A tryptophan on one of the target's strands, with valine, proline and tyrosine on the strand beside it and acidic residues around the edges, was the landmark of this site. The target was TsaE, a tRNA threonylcarbamoyladenosine biosynthesis protein from Alphaproteobacteria, and the binder was a nanobody. All structures and outcomes here were predicted by a model, and none was verified by measurement.

Target sequence: METWGASELAGEAETAAAARRLAPLLRPGDCLLLSGEIGAGKSTFARALIRAALGDEEAEVPSPTFTLVQPYAAPVAEIWHADLYRLGDPGEVAELGLWEALEDGAICLIEWPERLEGSTPVGALHLHLQAGEHAHRLALSGPQAWRDRLEAAFDPV

Starting nanobody: QVQLQESGGGLVQAGGSLRLSCTYSGQISSIIQLGWFRQAPGKERETVATIITRTSFPQYADAVKGRFTISRDNAKDTVYLEMNSLKPEDTAVYYCASQSRGSGGGDFNNWGQGTQVTVSS

The predicted pose of the binder on its target:
């Protein structure tokens, strides 16, 4: 899959703003794969996206330090935030229930999707954050339906 | 608006088993996750196990994985914690809690009063 979108994000505020622009475009059954190194802004992006989808900028979005998955009840759908950094055995993926939840209409937001070892949903949006010296970079890839949805919603000024 | 009542605590020998029950009532259709937590004297409350209601997906703290099982009975509006191979370090007050729709994000916002589990050596 080729990158068809890219943005520079000058700091945490810009990372959060990008997530807030994406939130109203979410639909039941969407899967978002958020990749990047530690410090690239993944948690900032995920927290902002969840808060925007909830309509509550003060919502608690805890770091999943003891659990792999945390659900949120957004008006659009239940959002399952998964952080797979601590996934110990690739076979554990089936036990997470992510694909069952996705088929049932939940939205899955998955950090560290590399732990899935290529077993990702066909229709997923891939979001890659890269840390740079002066700014972070957000790169987007995924099926044409996602590209069409994002281009229709974003004003290219 | 969700009420939770724990039962099944008690005194048990190390290596023994115990099953905790928690009945929930009120706005139960709003519940998206249930959990068991524990607090030992002088320690902070910690997560033991959670279950996401959409799929009955269980999650466990490392300290209890393989020994404890969380489960639900939807017909009885009850969540259970089966505790096997109990150790003295499992001694704590065990709390049942729920995360409901319309709460402030990912927090558990309804709590029971707790049930004491004591594991003697």

Numbering runs sequentially along each chain and follows no antibody scheme. Every swap was in the binder, and each trial was built on, and compared with, the best design so far.

## Trial 1: positions 55 and 104

The binder was altered by T55->S in CDR2 and G104->R in CDR3. T55 had rested against the target's W80 and E100, and G104 had made a backbone hydrogen bond with its E60.

The predicted grip stayed about as it was, so the starting design remained the base. R104 formed salt bridges with the target's D56 and E58, while S55 only grazed W80. The new charge pairing may have been offset by contacts lost elsewhere, including the binder's R54 hydrogen bond to the backbone of target D104.

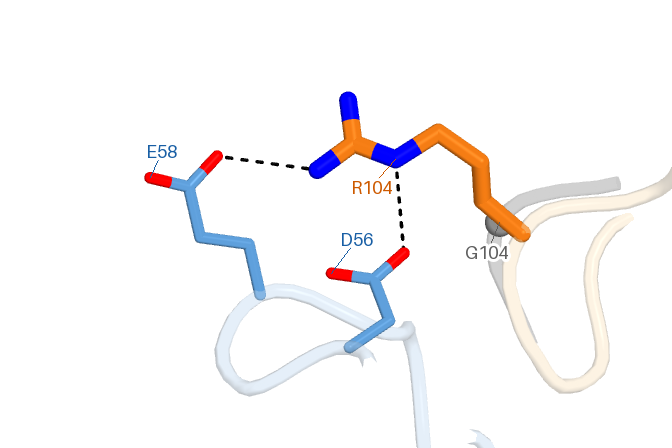
G104->R beside target D56 and E58, with the old side chain in gray, the new one in orange and target residues in blue. Here and below, any dashes link polar atoms that lie close in one sampled model; the text follows the consensus of the predictions, so the two can differ.

## Trial 2: positions 32, 52 and 57

The swaps were I32->L in CDR1, with I52->L and F57->L in CDR2. On the target, I32 had touched P71, Y72 and A73; I52 had touched V69, P71 and W80; and F57 had covered V69, W80, E95 and L96.

Together they spared predicted affinity, and none was kept. L32 additionally reached the target's E78, L52 held the same partners, and L57 retained only L96. All remained hydrophobic, which probably explained the tolerance.

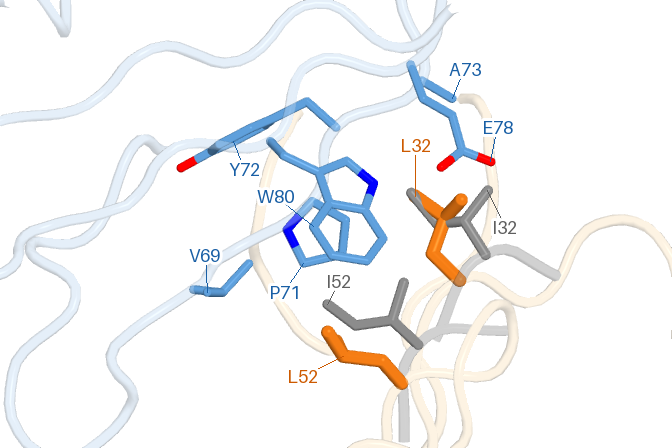
I32->L and I52->L near target V69, P71, Y72, A73, E78 and W80.

## Trial 3: positions 54, 55 and 106

Here R54->Y, T55->S and G106->A were examined. R54 had formed salt bridges with the target's E78 and D104 and lain against its W80 and A101. T55 had touched target W80 and E100, and the backbone of G106, in CDR3, had hydrogen-bonded to target E60 and Q70.

Modelled binding was essentially unaffected, and the swaps were set aside. Y54 lay along the target's W80 and hydrogen-bonded to its D104, while S55 made only glancing contact. A106 kept the E60 bond and met target P62, Q70 and Y72. The new packing may have made up for the missing salt bridges.

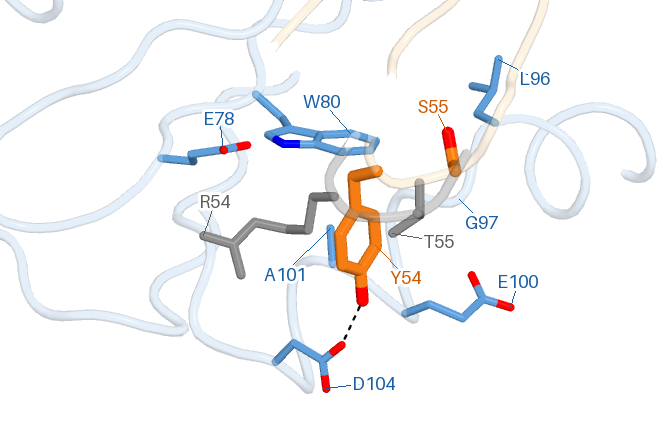
R54->Y and T55->S near target E78, W80, E100, A101 and D104.

## Trial 4: positions 54, 59 and 106

The binder received R54->N, Q59->S and G106->K. R54 had paired with the target's E78 and D104, and G106 had bonded to its E60 and Q70. Q59, in CDR2, had hydrogen-bonded to the backbone of target L68 and V69.

The predicted grip loosened greatly, and the model could not place the binder reliably. The shorter asparagine and serine may have fallen short of their partners, or lysine may have crowded CDR3; the trial could not separate these causes.

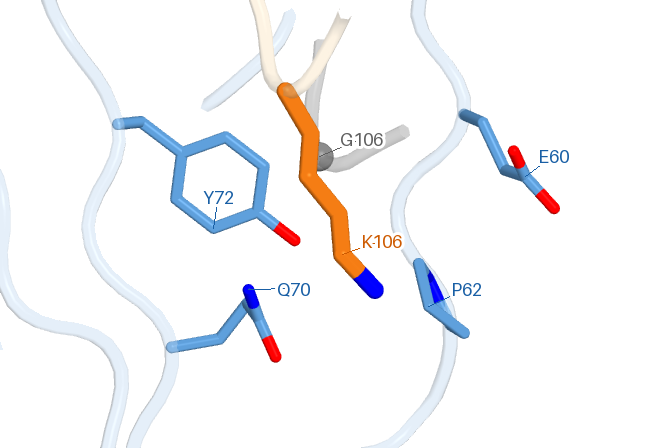
G106->K near target E60, P62, Q70 and Y72.

## Trial 5: positions 32 and 55

The swaps were I32->Q and T55->S. I32 had sat against the target's P71, Y72 and A73, and T55 against its W80 and E100.

The pair compromised predicted affinity. Q32 touched only P71 and S55 only W80, and the binder's R54 lost its salt bridge to target D104. Serine had already appeared in neutral trials, so the likelier cause was a polar amide on a largely nonpolar patch.

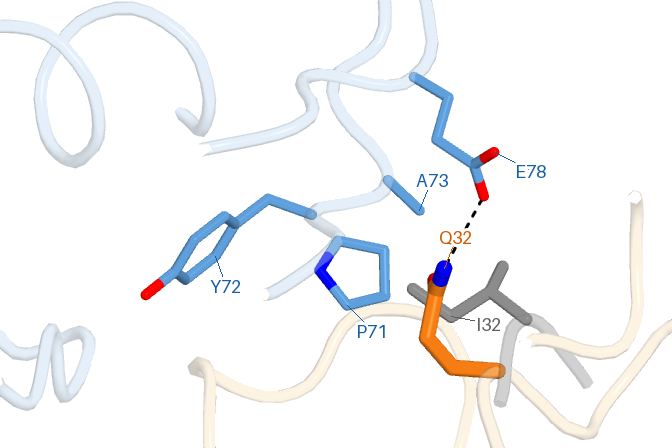
I32->Q near target P71, Y72, A73 and E78.

## Trial 6: positions 53, 57 and 104

This trial examined T53->V, F57->L and G104->R. T53, in CDR2, had no lasting contact with the target. F57 had covered target V69, W80, E95 and L96, and G104 had bonded to the E60 backbone.

Predicted binding was enhanced, and all three swaps entered the best design so far. R104 formed salt bridges with the target's D56 and E58, L57 touched its V69 and L96, and V53 stayed out of contact. Arginine suited that acidic loop, but it had brought no net gain in trial 1, so the credit belonged to the combination.

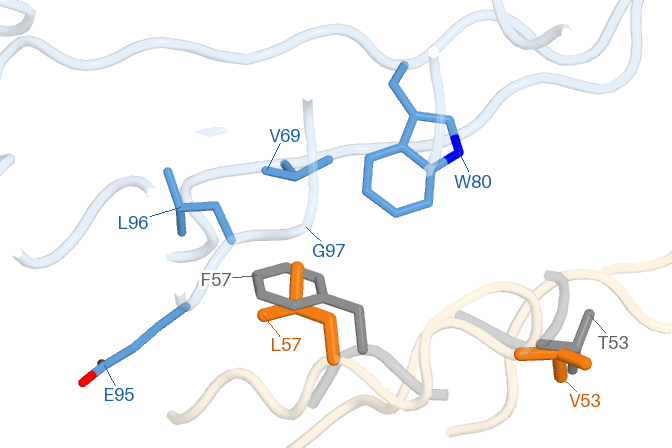
F57->L and T53->V, with target V69, W80, E95, L96 and G97.

## Trial 7: positions 32, 55 and 57

The binder was altered by I32->L, T55->S and L57->F. On the target, I32 had touched P71, Y72 and A73, T55 had touched W80 and E100, and L57 had touched V69 and L96.

Its modelled grip tightened, and this became the best design so far. L32 extended to the target's E78, S55 stayed on W80, and the restored phenylalanine met L68, E95 and L96. The binder's R101 also gained a salt bridge with target E78. Leucine and serine had each appeared in neutral trials, so any benefit from them probably depended on their surroundings.

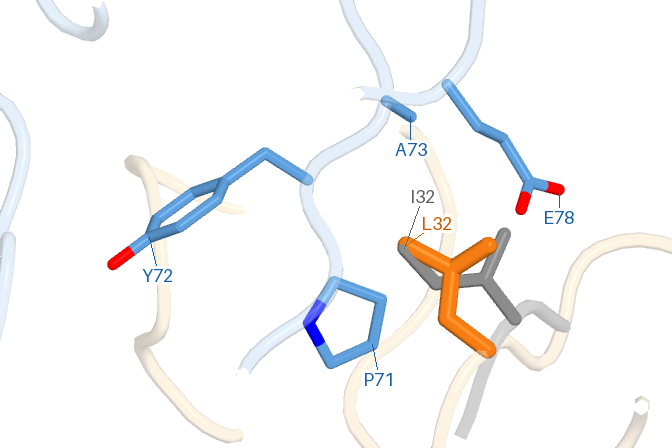
I32->L near target P71, Y72, A73 and E78.

## Trial 8: positions 32 and 107

The swaps were L32->N and D107->N. L32 had lain across the target's P71, Y72, A73 and E78. D107, in CDR3, had pressed against target E60 despite their like charges.

Predicted affinity was severely compromised, with no trustworthy pose. Removing a charge repulsion would be expected to help, so suspicion fell on the short, polar N32, although a structural role for D107 could not be excluded.

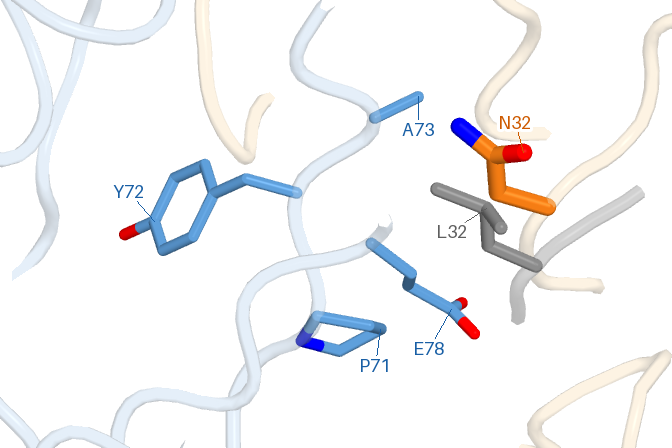
L32->N near target P71, Y72, A73 and E78.

## Trial 9: positions 32 and 105

Here L32->P and G105->S were examined. L32 had covered the target's P71 to A73 and E78, while G105, in CDR3, had just brushed its L54, A59, E60 and Y72.

Computed binding was greatly diminished, and the binder found no convincing position. Proline may have distorted CDR1 while removing leucine's reach, and serine may have restricted a CDR3 turn that relied on glycine.

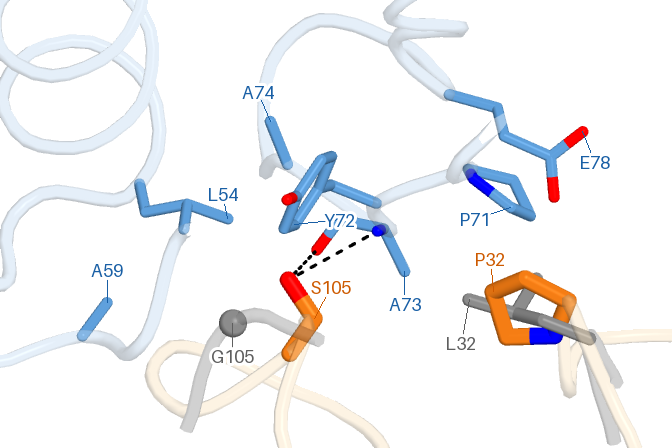
L32->P and G105->S near target L54, A59, P71, Y72, A73 and E78.

## Trial 10: positions 32, 52 and 101

The binder received L32->N, I52->T and R101->H. L32 and I52 had shared the target's P71, with L32 also on Y72 and I52 on V69 and W80. R101, in CDR3, had touched target A73 and formed a salt bridge with E78.

The predicted grip loosened drastically, leaving no dependable pose. Both hydrophobic residues had become smaller and polar, and histidine was shorter than arginine and mostly uncharged. Any of these changes could have contributed.

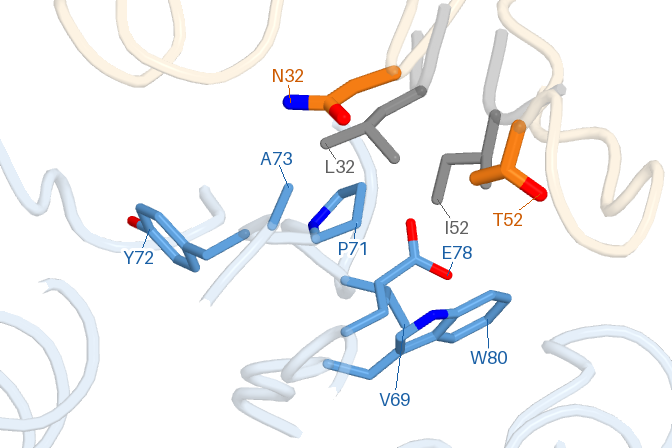
L32->N and I52->T near target V69, P71, Y72, A73, E78 and W80.

## Trial 11: positions 33 and 105

The swaps were Q33->N in CDR1 and G105->L. Both old residues had made only light contact, Q33 with the target's Q70 and P71, and G105 with its L54, A59, E60 and Y72.

They sharply compromised predicted affinity, and the model settled on no clear complex. Such faint contacts hardly explained the loss. As in trial 9, position 105 may have needed glycine's flexibility or small size, though it was never changed alone.

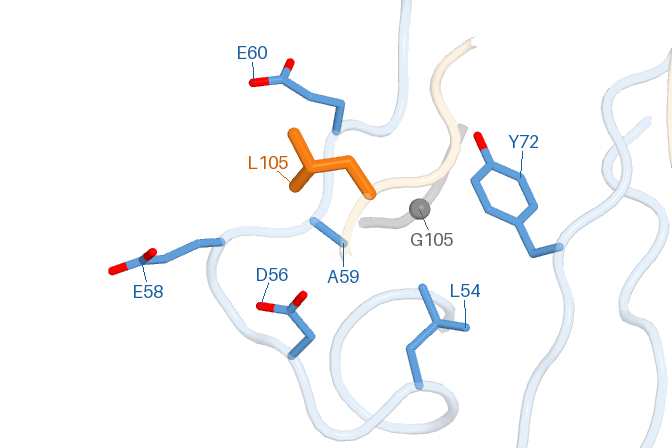
G105->L near target L54, D56, E58, A59, E60 and Y72.

## Trial 12: positions 55, 101 and 107

This trial examined S55->R, R101->Y and D107->T. S55 had touched the target's W80, R101 had touched its A73 and paired with E78, and D107 had lain against E60.

Modelled binding was diminished. R55 left W80 for the target's E100 and a salt bridge with its D104. Y101 kept A73 but lost E78, and T107 still touched E60. The new salt bridge and the relieved repulsion apparently did not repay what positions 55 and 101 gave up.

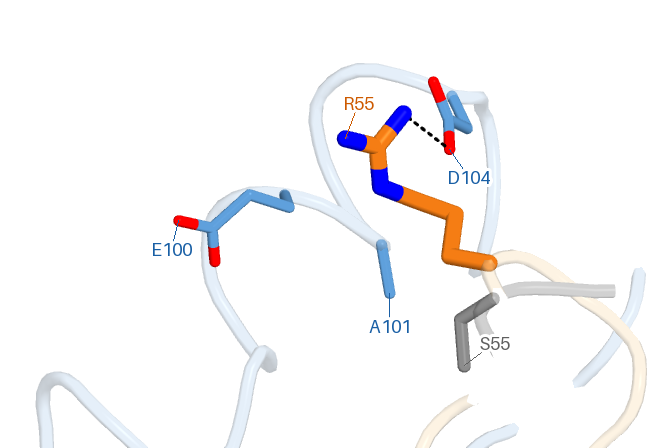
S55->R near target E100, A101 and D104, with the old binder laid onto the new pose.

## Trial 13: positions 55, 99 and 106

The binder was altered by S55->V, Q99->Y and G106->Q. S55 had touched the target's W80, and G106 had bonded to its E60 backbone. Q99, in CDR3, had hydrogen-bonded to target Q70 and the P71 backbone.

The expected grip loosened greatly. V55 stayed on W80, but Y99 traded its hydrogen bonds for contact with target Y72. Q106 kept the E60 bond and reached P62, Q70 and Y72, while the binder's L32 lost P71 and Y72. The larger CDR3 side chains probably displaced CDR1 from its patch.

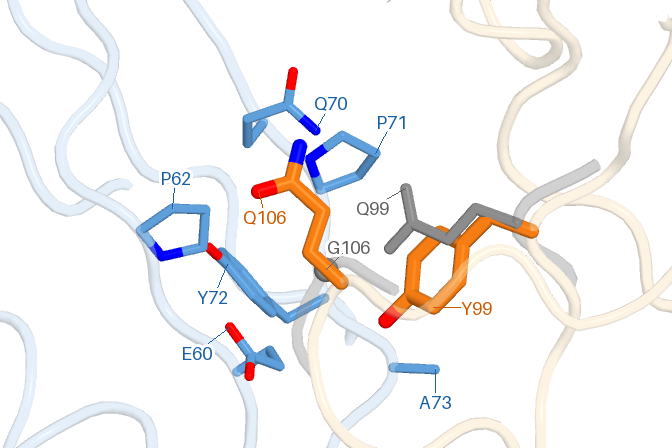
G106->Q and Q99->Y near target E60, P62, Q70, P71 and Y72.

## Trial 14: positions 100 and 102

The swaps were S100->T and G102->S, both in CDR3. Neither old residue had been in sustained contact with the target.

They boosted predicted affinity and were carried into the best design so far. Neither new residue made steady contact either, but the binder's R101, between them, now also lay against target E78, while L32 lost A73. Direct contacts did not explain the gain; a less flexible loop may have held R101 in place.

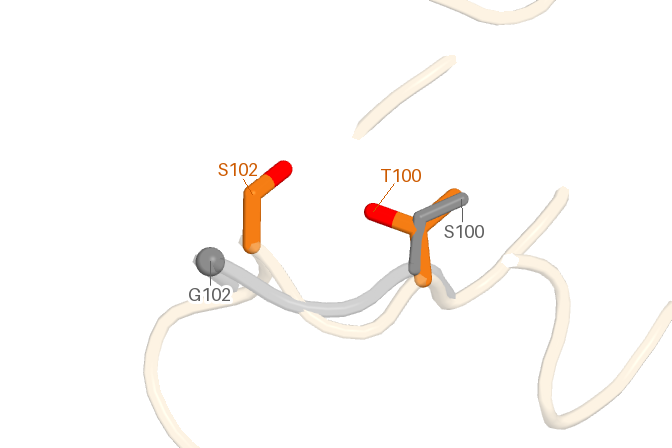
S100->T and G102->S, with no target residue close enough to be drawn.

## Trial 15: positions 32, 50 and 55

Here L32->V, T50->V and S55->A were examined. L32 had touched the target's P71 and Y72, and T50, in CDR2, had no steady partner. S55 had touched target W80 and by now hydrogen-bonded to the L96 backbone.

Predicted binding was diminished. V50 picked up the target's F66, but V32 reached only P71, A55 lacked the hydroxyl to bond with L96, and the binder's R101 lost E78. These losses probably outweighed the added hydrophobic contact.

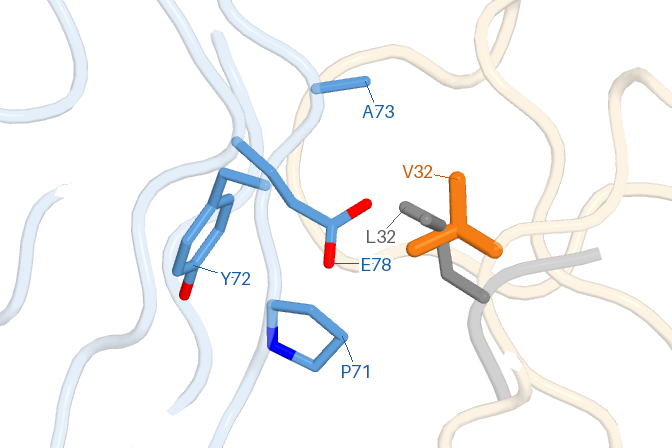
L32->V near target P71, Y72, A73 and E78.

## Trial 16: positions 32 and 55

The binder received L32->I and S55->T, restoring the starting residues. L32 had touched the target's P71 and Y72, and S55 had met W80 and bonded to the L96 backbone.

The computed grip loosened. I32 added the target's A73, but T55 made no bond to L96, and the binder's R101 no longer lay against target E78. Branching close to the backbone may have fitted less well at one or both positions.

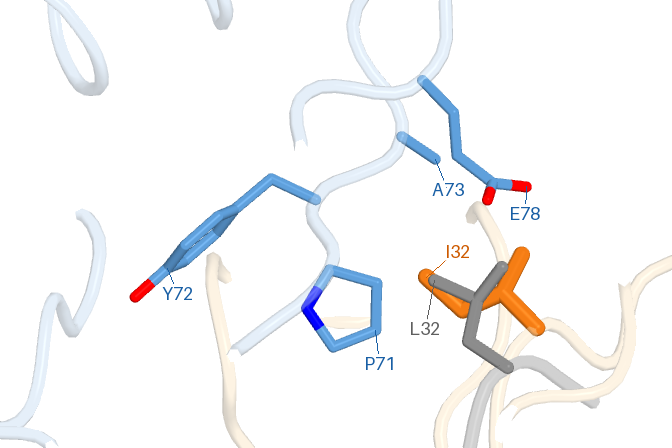
L32->I near target P71, Y72, A73 and E78.

## Trial 17: positions 53 and 107

The swaps were V53->T and D107->E. V53 had no persistent target contact, and D107 had sat close to the like-charged target E60.

They left predicted affinity about the same and were not kept. T53 remained out of contact, and E107 still touched E60 without the close approach of charges. Neither valine at 53 nor relief of that repulsion seemed to matter much here.

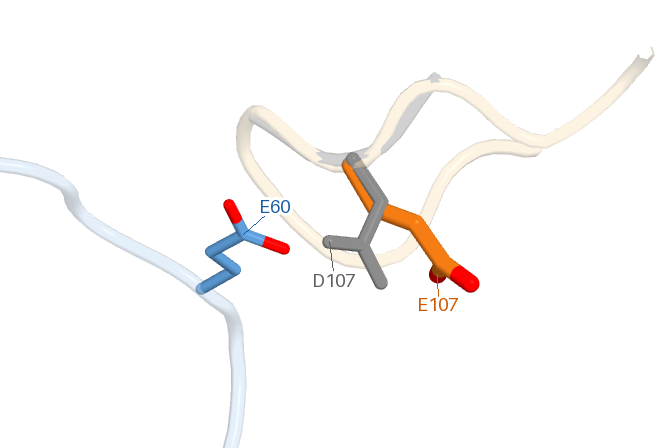
D107->E beside target E60.

## What the predictions favored

The best design overall came from trial 14. It carried I32->L, T53->V, T55->S, S100->T, G102->S and G104->R, and was predicted to bind far better than the start, with a confidently modelled interface.

Final nanobody: QVQLQESGGGLVQAGGSLRLSCTYSGQISSILQLGWFRQAPGKERETVATIIVRSSFPQYADAVKGRFTISRDNAKDTVYLEMNSLKPEDTAVYYCASQTRSSRGGDFNNWGQGTQVTVSS

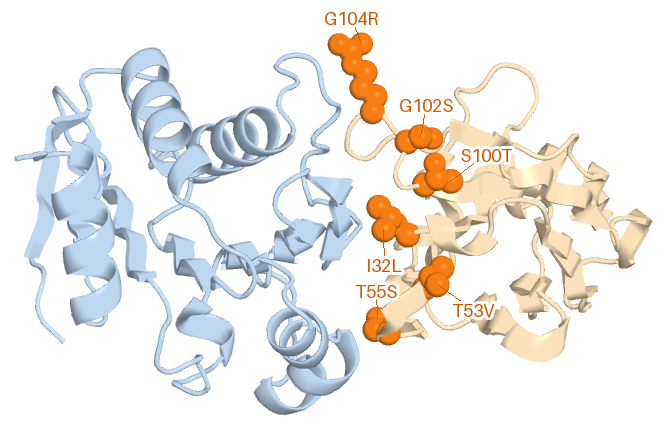
The whole final complex, with the target in pale blue, the binder in pale orange and the side chains that differ from the start as orange spheres.

The predictions favored hydrophobic side chains over the target's strands: leucine at binder position 32 on P71 and Y72, and isoleucine or leucine at 52 on V69, P71 and W80. Beside these, the binder's F57 covered target L68, E95 and L96, and a small serine at 55 fitted against W80 while bonding to the L96 backbone. Glutamines at binder positions 59 and 99 hydrogen-bonded along the target's L68 to P71.

At the acidic edges, the predictions favored arginine at binder positions 54 (to target E78 and D104), 101 (to E78) and 104 (to D56), although tyrosine was tolerated at 54. CDR3 fared best with T100 and S102 flanking R101, glycine at 105, and a small residue at 106 whose backbone bonded to target E60.

Designs were predicted to bind worse when they carried a polar residue, proline or valine at 32, a replacement for G105 or R101, or a long side chain at 106. Those swaps always came with others, so each was a likely hazard rather than an isolated cause.